# Reshaping a nanobody against an XRE family regulator

The target is an XRE family transcriptional regulator from Pseudomonadota.

Target sequence: MGEAMSDGKMVPPPEQVKATREAIQIVLGLKITAAQDWCAAALHTSRRSFQQWETGDRSMHPAFFELLKIKVALIEHT

Starting nanobody, numbered sequentially: QVQLQESGGGLVQAGGSLRLSCAASGSLDGLGFLGWYRQAPGKQRELVAVILGRARGQADSVKGRFTISRDNAKNTVYLQMDSLRPEDTAVYYCNAEGLSHGYTNYWGQGTQVTVSS

A model of the two together, with the target as the first chain:
Amino acid sequence: MGEAMSDGKMVPPPEQVKATREAIQIVLGLKITAAQDWCAAALHTSRRSFQQWETGDRSMHPAFFELLKIKVALIEHT
Amino acid sequence: QVQLQESGGGLVQAGGSLRLSCAASGSLDGLGFLGWYRQAPGKQRELVAVILGRARGQADSVKGRFTISRDNAKNTVYLQMDSLRPEDTAVYYCNAEGLSHGYTNYWGQGTQVTVSS
């Protein structure tokens, strides 16, 4: 895991944020922006903020990333 | 700390099959994300198949041809690759993520798959 800092906690690397969104595209059959919208909605934030976390223009707080992973883990298919 | 080791790569003719294995040094139970990525020379690494909780799937480029699975007793993740094409030639990487004790992320060293025409 990377050594980026936010409040002294491990910050998810931008590539891991992107990889999580890509996994959501695969399991839900969504295009890129729809998957970004799904992630943003899950975190009660905007698509722009989520995109900035994917590119590294903003650091994603580890709590948001862990919440995202929890919500992704609850995805079920019929 | 979990270590991942891929195996099963090699040279295969187009239309053939290979099964990749990713052996984990510990239990898979705490790892809610299990994935296979590939990277061809000069290209970016791409996710090709994933198990995410109880859901699983594969990227469109390999849909219907690749299947991801897991064997918890052996702590191993598999990628069954059928109907292989030359464009599937790449280094394949196993990835696992867990949340049991905070976020963790593990990568294997990669295994080469070469598909000849």
């Amino acid at each position: 895991m990377g050594e980026a800092m936010s409040d002294g906690k491990m910050v998810p690397p931008p590539e891991q944020v992107k990889a999580t969104r890509e996994a959501i595209q695969i399991v839900l059959g969504l295009k890129i922006t729809a998957a970004q919208d799904w992630c943003a909605a899950a975190l009660h934030t905007s698509r722009r903020s989520f995109q900035q976390w994917e590119t590294g223009d903003r650091s994603m707080h580890p709590a948001f990333f862990e919440l995202l992973k929890i919500k992704v883990a609850l995805i079920e298919h019929t | 700390q979990v270590q991942l080791q891929e195996s099963g790569g090699g040279l295969v003719q187009a239309g053939g099959s290979l099964r990749l294995s990713c052996a984990a040094s510990g239990s898979l139970d705490g790892l809610g994300f299990l994935g296979w990525y590939r990277q061809a020379p000069g290209k970016q690494r791409e996710l090709v198949a994933v198990i995410l909780g109880r859901a699983r799937g594969q990227a469109d480029s390999v849909k219907g041809r690749f299947t991801i699975s897991r064997d918890n007793a052996k702590n191993t993740v598999y990628l069954q690759m059928d109907s292989l094409r030359p464009e599937d030639t790449a280094v394949y990487y196993c990835n696992a993520e867990g949340l049991s004790h905070g976020y963790t992320n593990y990568w294997g060293q990669g295994t080469q798959v070469t598909v000849s025409s």

All structures and binding outcomes here are computed predictions, not measurements.

## 1. F33I+E97Q

With F33I+E97Q, the modelled interaction gets stronger. The pose shifts, and binder residue 33 moves from target A23 to T20. Neutral Q97 gives up a salt bridge to target K69 and only grazes Q16 and A19, so that charge pair seems dispensable. This variant becomes the baseline.

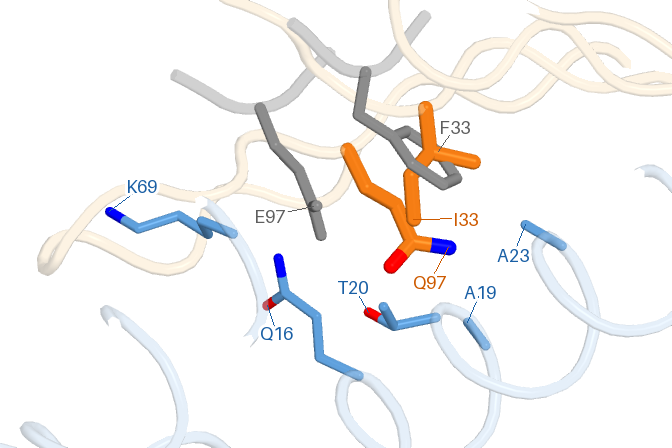
F33I+E97Q, old side chains gray and new orange, with target Q16, T20, A23 and K69 in blue. Dashes in these pictures mark polar contacts in a single prediction; the description keeps to bonds found in a majority of the models.

## 2. L99I+Y103K

L99I+Y103K is predicted to weaken binding. The binder's tyrosine lies against target loop M10–P13 and F65, hydrogen-bonding to M10's backbone. Lysine trades all that for a salt bridge to target D7, probably a poor exchange. Isoleucine meanwhile leaves target K69 for I70 and A73.

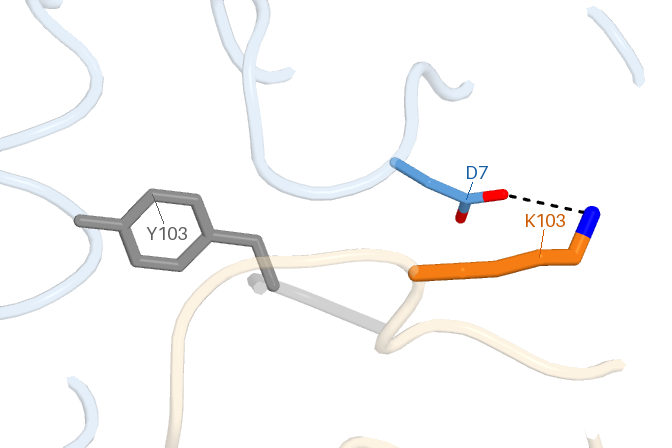
Y103K near target D7, with the old binder laid onto the new pose.

## 3. V50Y+L52M+Y103I

V50Y+L52M+Y103I is far less likely to bind, by the model. The swaps alter residues gripping both the target's A23–V27 stretch and its M10–P13 loop. The variant cannot be placed reliably, so contacts cannot explain the loss.

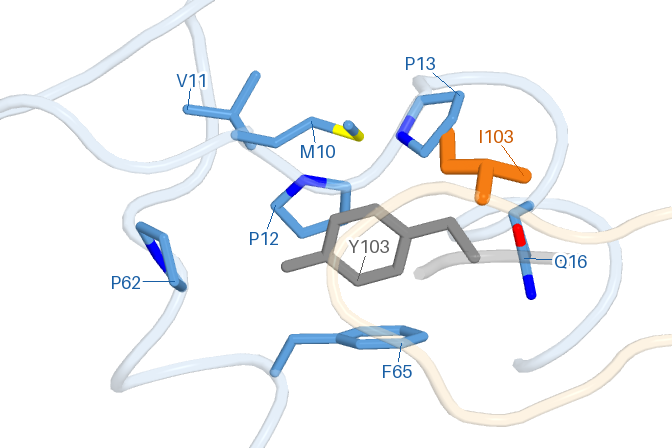
Y103I overlaid on the baseline pose, near target M10–P13 and F65.

## 4. G102L+Y103H

G102L+Y103H weakens the modelled interaction. Leucine finds no lasting partner. Histidine hydrogen-bonds to the backbone of target M10 and V11 but loses packing against V11 and F65, suggesting that polar bonds cannot replace the larger ring's coverage.

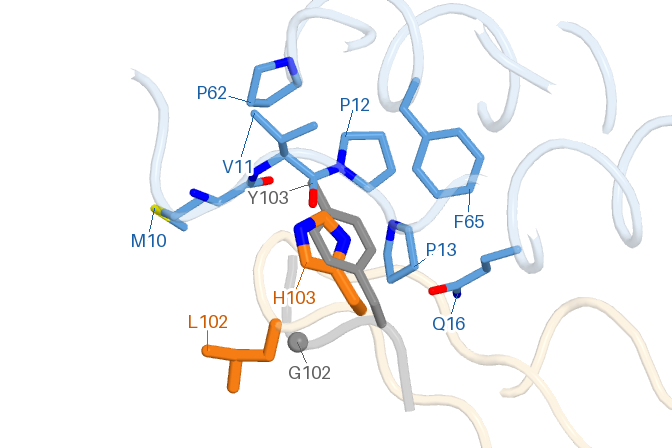
G102L+Y103H beside target M10–P13 and F65.

## 5. R56E+H101G

R56E+H101G leaves predicted binding about unchanged, and the baseline stays. Binder residue 56 only brushes target V27 with either charge. Glycine gives up histidine's contact with target E66, apparently at little cost.

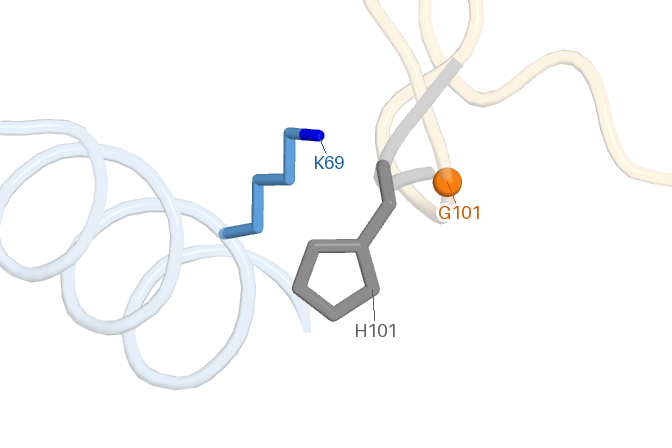
H101G near target K69, with the old binder laid onto the new pose.

## 6. Q58Y+Q97E+H101G

Predicted binding weakens with Q58Y+Q97E+H101G. The restored glutamate hydrogen-bonds to target Q16 and T20 and meets F65, without regaining its K69 salt bridge. Burying an unpaired charge may be costly, though packing against target T20, E22 and I26 also suffers.

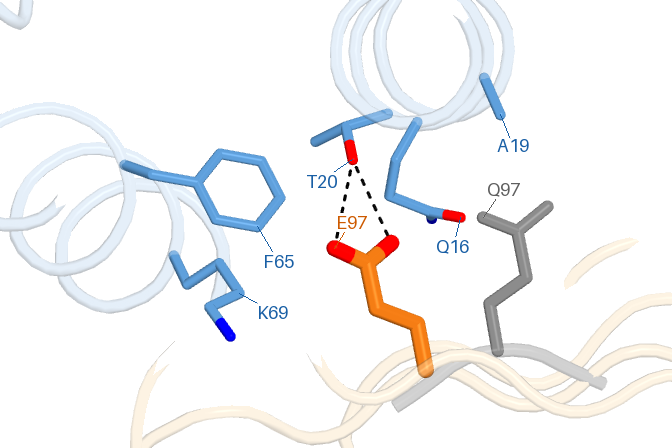
Q97E among target Q16, T20, F65 and K69.

## 7. L52I+G57D+G98Q

L52I+G57D+G98Q makes the modelled interaction much weaker. The pose shifts, isoleucine loses leucine's contact with target I24, and glutamine scarcely reaches target K69. Aspartate puts a charge against the target's hydrophobic I26, a plausible mismatch.

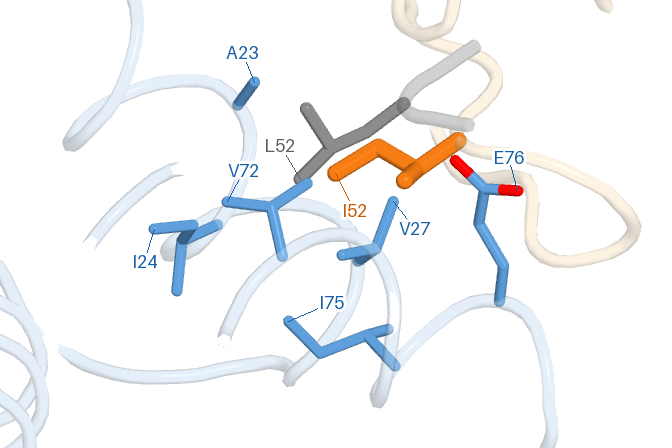
L52I facing target A23, I24, V27 and V72.

## 8. R54Y+Q58W+Y103Q

R54Y+Q58W+Y103Q is predicted to weaken binding sharply. Glutamine keeps the hydrogen bond to target M10's backbone but covers only P12 and F65. The new aromatics seem poor compensation: Y54 rests against target H77, while W58 merely skims target I26.

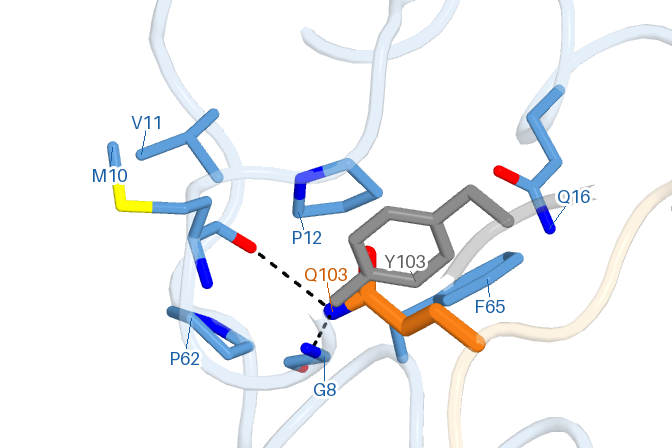
Y103Q beside target M10, V11, P12 and F65.

## 9. G57L+L99V

By the model, G57L+L99V is much less likely to bind. It adds bulk near target I26 and V27 and shortens the side chain meeting target K69. With no dependable pose, the cause remains open.

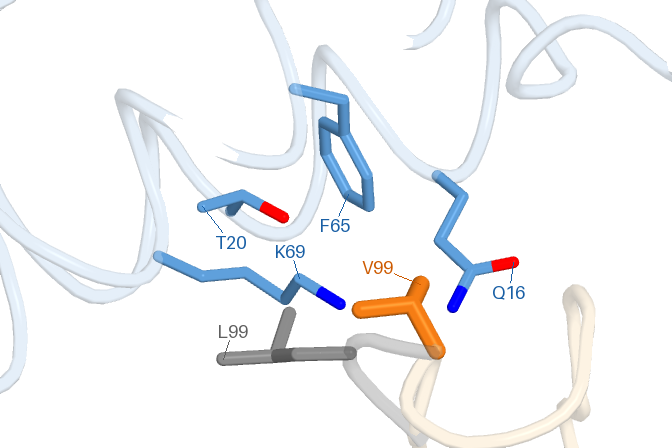
L99V overlaid on the baseline pose, near target F65 and K69.

## 10. R56S+S100N+Y103Q

With R56S+S100N+Y103Q, the modelled interaction gets weaker. Binder residues 56 and 100 lose only marginal contacts. Glutamine again retains the hydrogen bond to target M10 while shedding packing against M10, V11 and P13, which points to the missing ring.

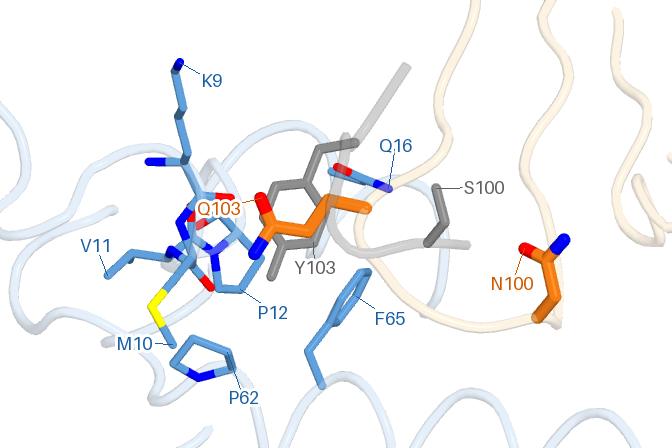
S100N+Y103Q with target M10, P12, Q16 and F65.

## 11. I33F+G53S+L99W

I33F+G53S+L99W is predicted to strengthen binding. Phenylalanine covers target A23, I24, V27 and V72, while binder L52 moves to target E76, which also hydrogen-bonds to the new serine's backbone. Tryptophan spans target T20, F65, K69 and V72, hydrogen-bonding to T20. The rings plausibly fill space between the target's helices, and all three swaps enter the baseline.

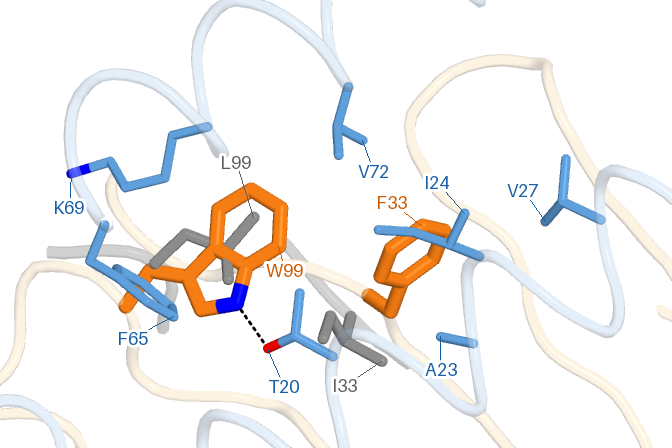
I33F+L99W against target T20, A23, V27, F65, K69 and V72.

## 12. F33M+S53R+Y103F

F33M+S53R+Y103F is less likely to bind, by the model. Methionine reaches only target T20 and A23, and binder W99 loses its hydrogen bond to target T20. F103 still covers the target loop broadly, so the cost may lie in the lost ring at binder position 33 or the missing tyrosine hydroxyl.

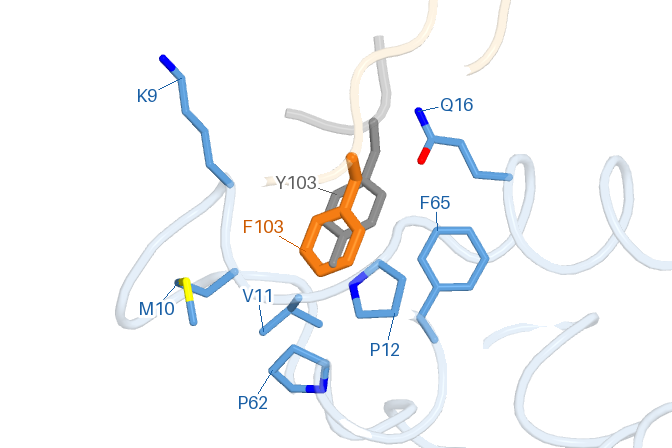
Y103F beside target K9–P12, P62 and F65.

## 13. L52G+G57Y+S100G

Predicted binding becomes far weaker with L52G+G57Y+S100G. The glycines surrender packing against target E76 and a hydrogen bond to target K69, and may loosen the binder's loops. Tyrosine's new contact with target V27 appears insufficient to compensate.

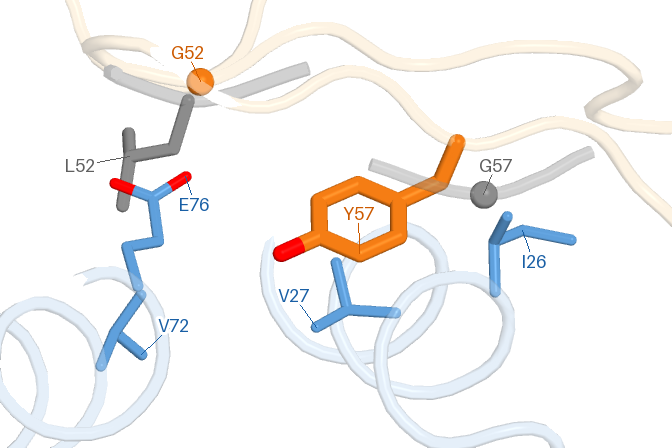
L52G+G57Y near target I26, V27, V72 and E76.

## 14. F33L+R54K+A59Y

F33L+R54K+A59Y greatly weakens the modelled interaction. Leucine meets target A19 and A23 but lacks phenylalanine's reach to I24, V27 and V72. Binder Q97 and W99 both lose hydrogen bonds to target T20. These losses probably outweigh tyrosine's added contact with target I26.

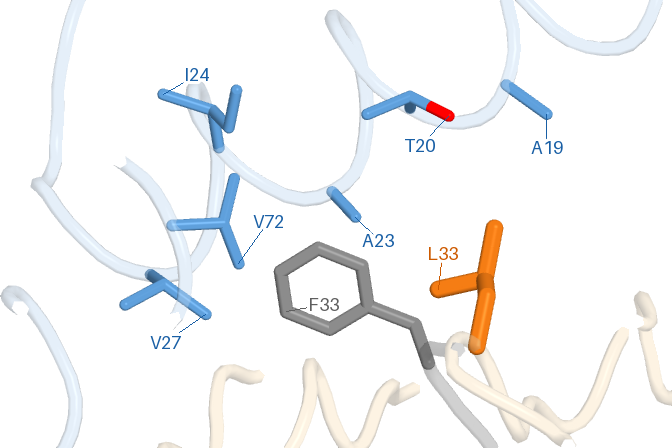
F33L among target A19, A23, I24, V27 and V72.

## 15. G32N+W99A+H101P

G32N+W99A+H101P is more likely to bind, by the model. Asparagine gains target K69, alanine still meets target F65 and K69, and proline may stiffen CDR3. Binder F33 settles over target A19 and A23, while binder L52 returns to target A23, I24, V27 and V72. Removing tryptophan's bulk may permit this repacking, though no swap is isolated. All three join the baseline.

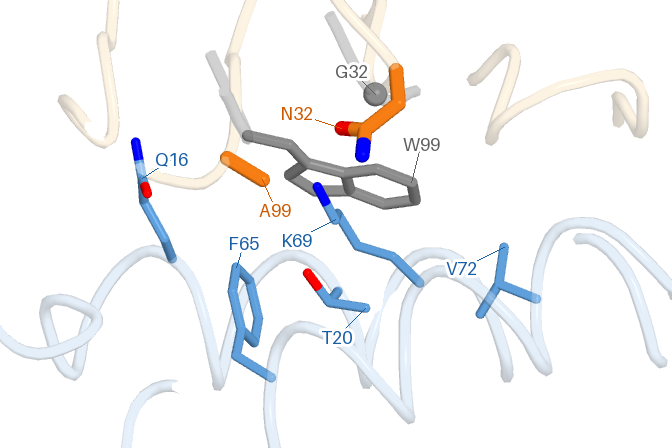
G32N+W99A near target T20, F65, K69 and V72.

## 16. L52A+Y103F

L52A+Y103F is predicted to weaken binding greatly. Alanine loses leucine's whole hydrophobic patch on the target. Phenylalanine preserves the loop packing, although its backbone no longer hydrogen-bonds to target Q16. The shortened leucine looks the likelier cause.

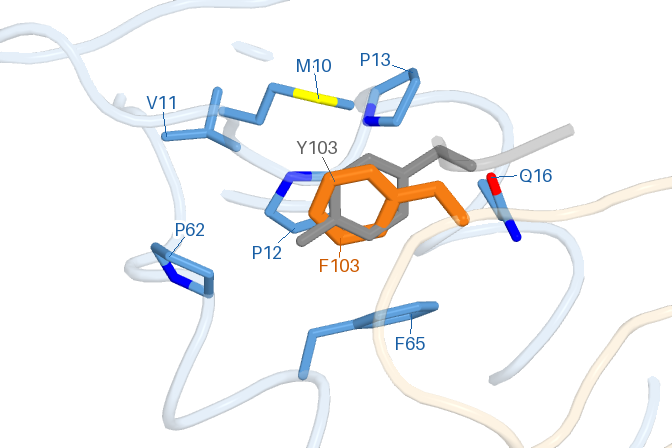
Y103F alongside target M10–P13, Q16 and F65.

## 17. F33I+L52G+S100D

The model finds F33I+L52G+S100D far less likely to bind. Glycine removes the leucine bridging two target helices, and aspartate replaces a serine hydrogen-bonded to target E66, risking charge repulsion. Both explanations are tentative, since no trustworthy pose emerges.

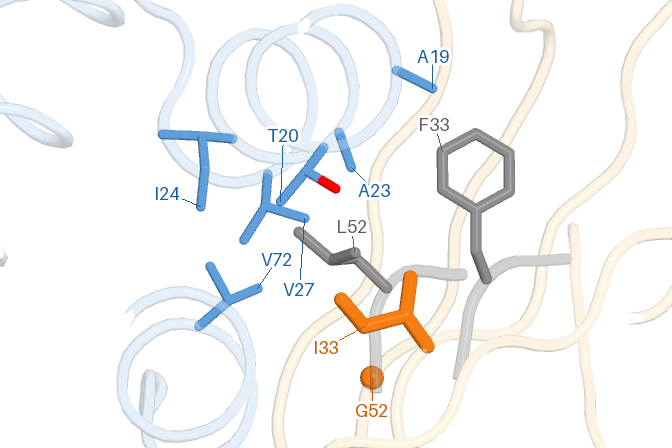
F33I+L52G overlaid on the baseline pose, near target A23, I24, V27 and V72.

## 18. L52F+P101A

L52F+P101A makes the modelled interaction weaker. Phenylalanine gains target T20 but loses V27. Binder S100 and T104 lose hydrogen bonds to target E66 and Q16, respectively, perhaps because CDR3 relaxes without proline or the larger ring alters the fit.

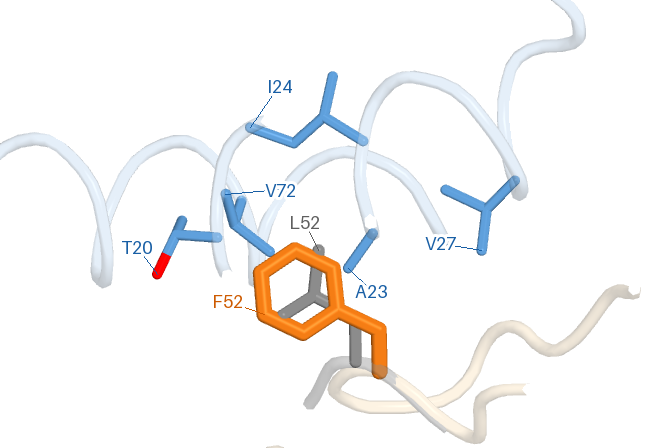
L52F among target T20, A23, I24, V27 and V72.

## 19. S53N+A55R+Q97D

With S53N+A55R+Q97D, predicted binding is much weaker. Aspartate forms a salt bridge to target K69, and asparagine hydrogen-bonds to target V72's backbone. But the pose shifts, and binder F33, S100 and Y103 lose interactions with target A19, E66 and V11, respectively. The new polar bonds seem not to repay that disruption.

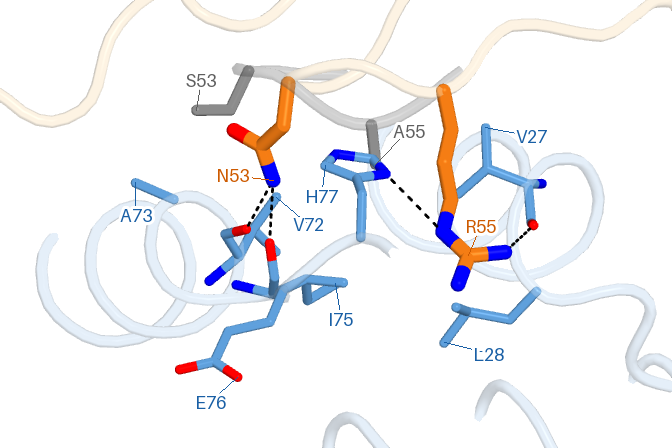
S53N+A55R near target V27, V72 and A73.

## What this target wants

Variant 15 is the best design, carrying G32N+G53S+E97Q+L99A+H101P. Its interface is confidently modelled, and its predicted binding is far stronger than the starting nanobody's.

Final sequence: QVQLQESGGGLVQAGGSLRLSCAASGSLDGLNFLGWYRQAPGKQRELVAVILSRARGQADSVKGRFTISRDNAKNTVYLQMDSLRPEDTAVYYCNAQGASPGYTNYWGQGTQVTVSS

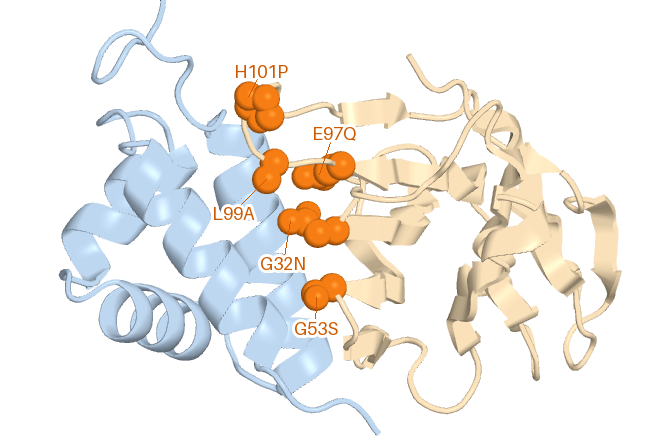
The final complex, target pale blue and binder pale orange, with changed side chains as orange spheres.

The predictions favor two largely hydrophobic anchors. Binder L52 bridges target A23, I24, V27 and V72, supported by binder F33, L47 and V50 along the target's A19–I26 stretch. Binder Y103 covers target M10–P13 and F65. Every variant replacing this leucine or tyrosine fares worse in the model, though always alongside other swaps.

Between the anchors, the favored binder has neutral Q97 against target Q16, N32 and small A99 against target K69, and S100 hydrogen-bonded to target E66, with proline following it. The predictions argue against acidic residues at binder position 97, replacing binder G57, and trading broad packing for an extra salt bridge or hydrogen bond.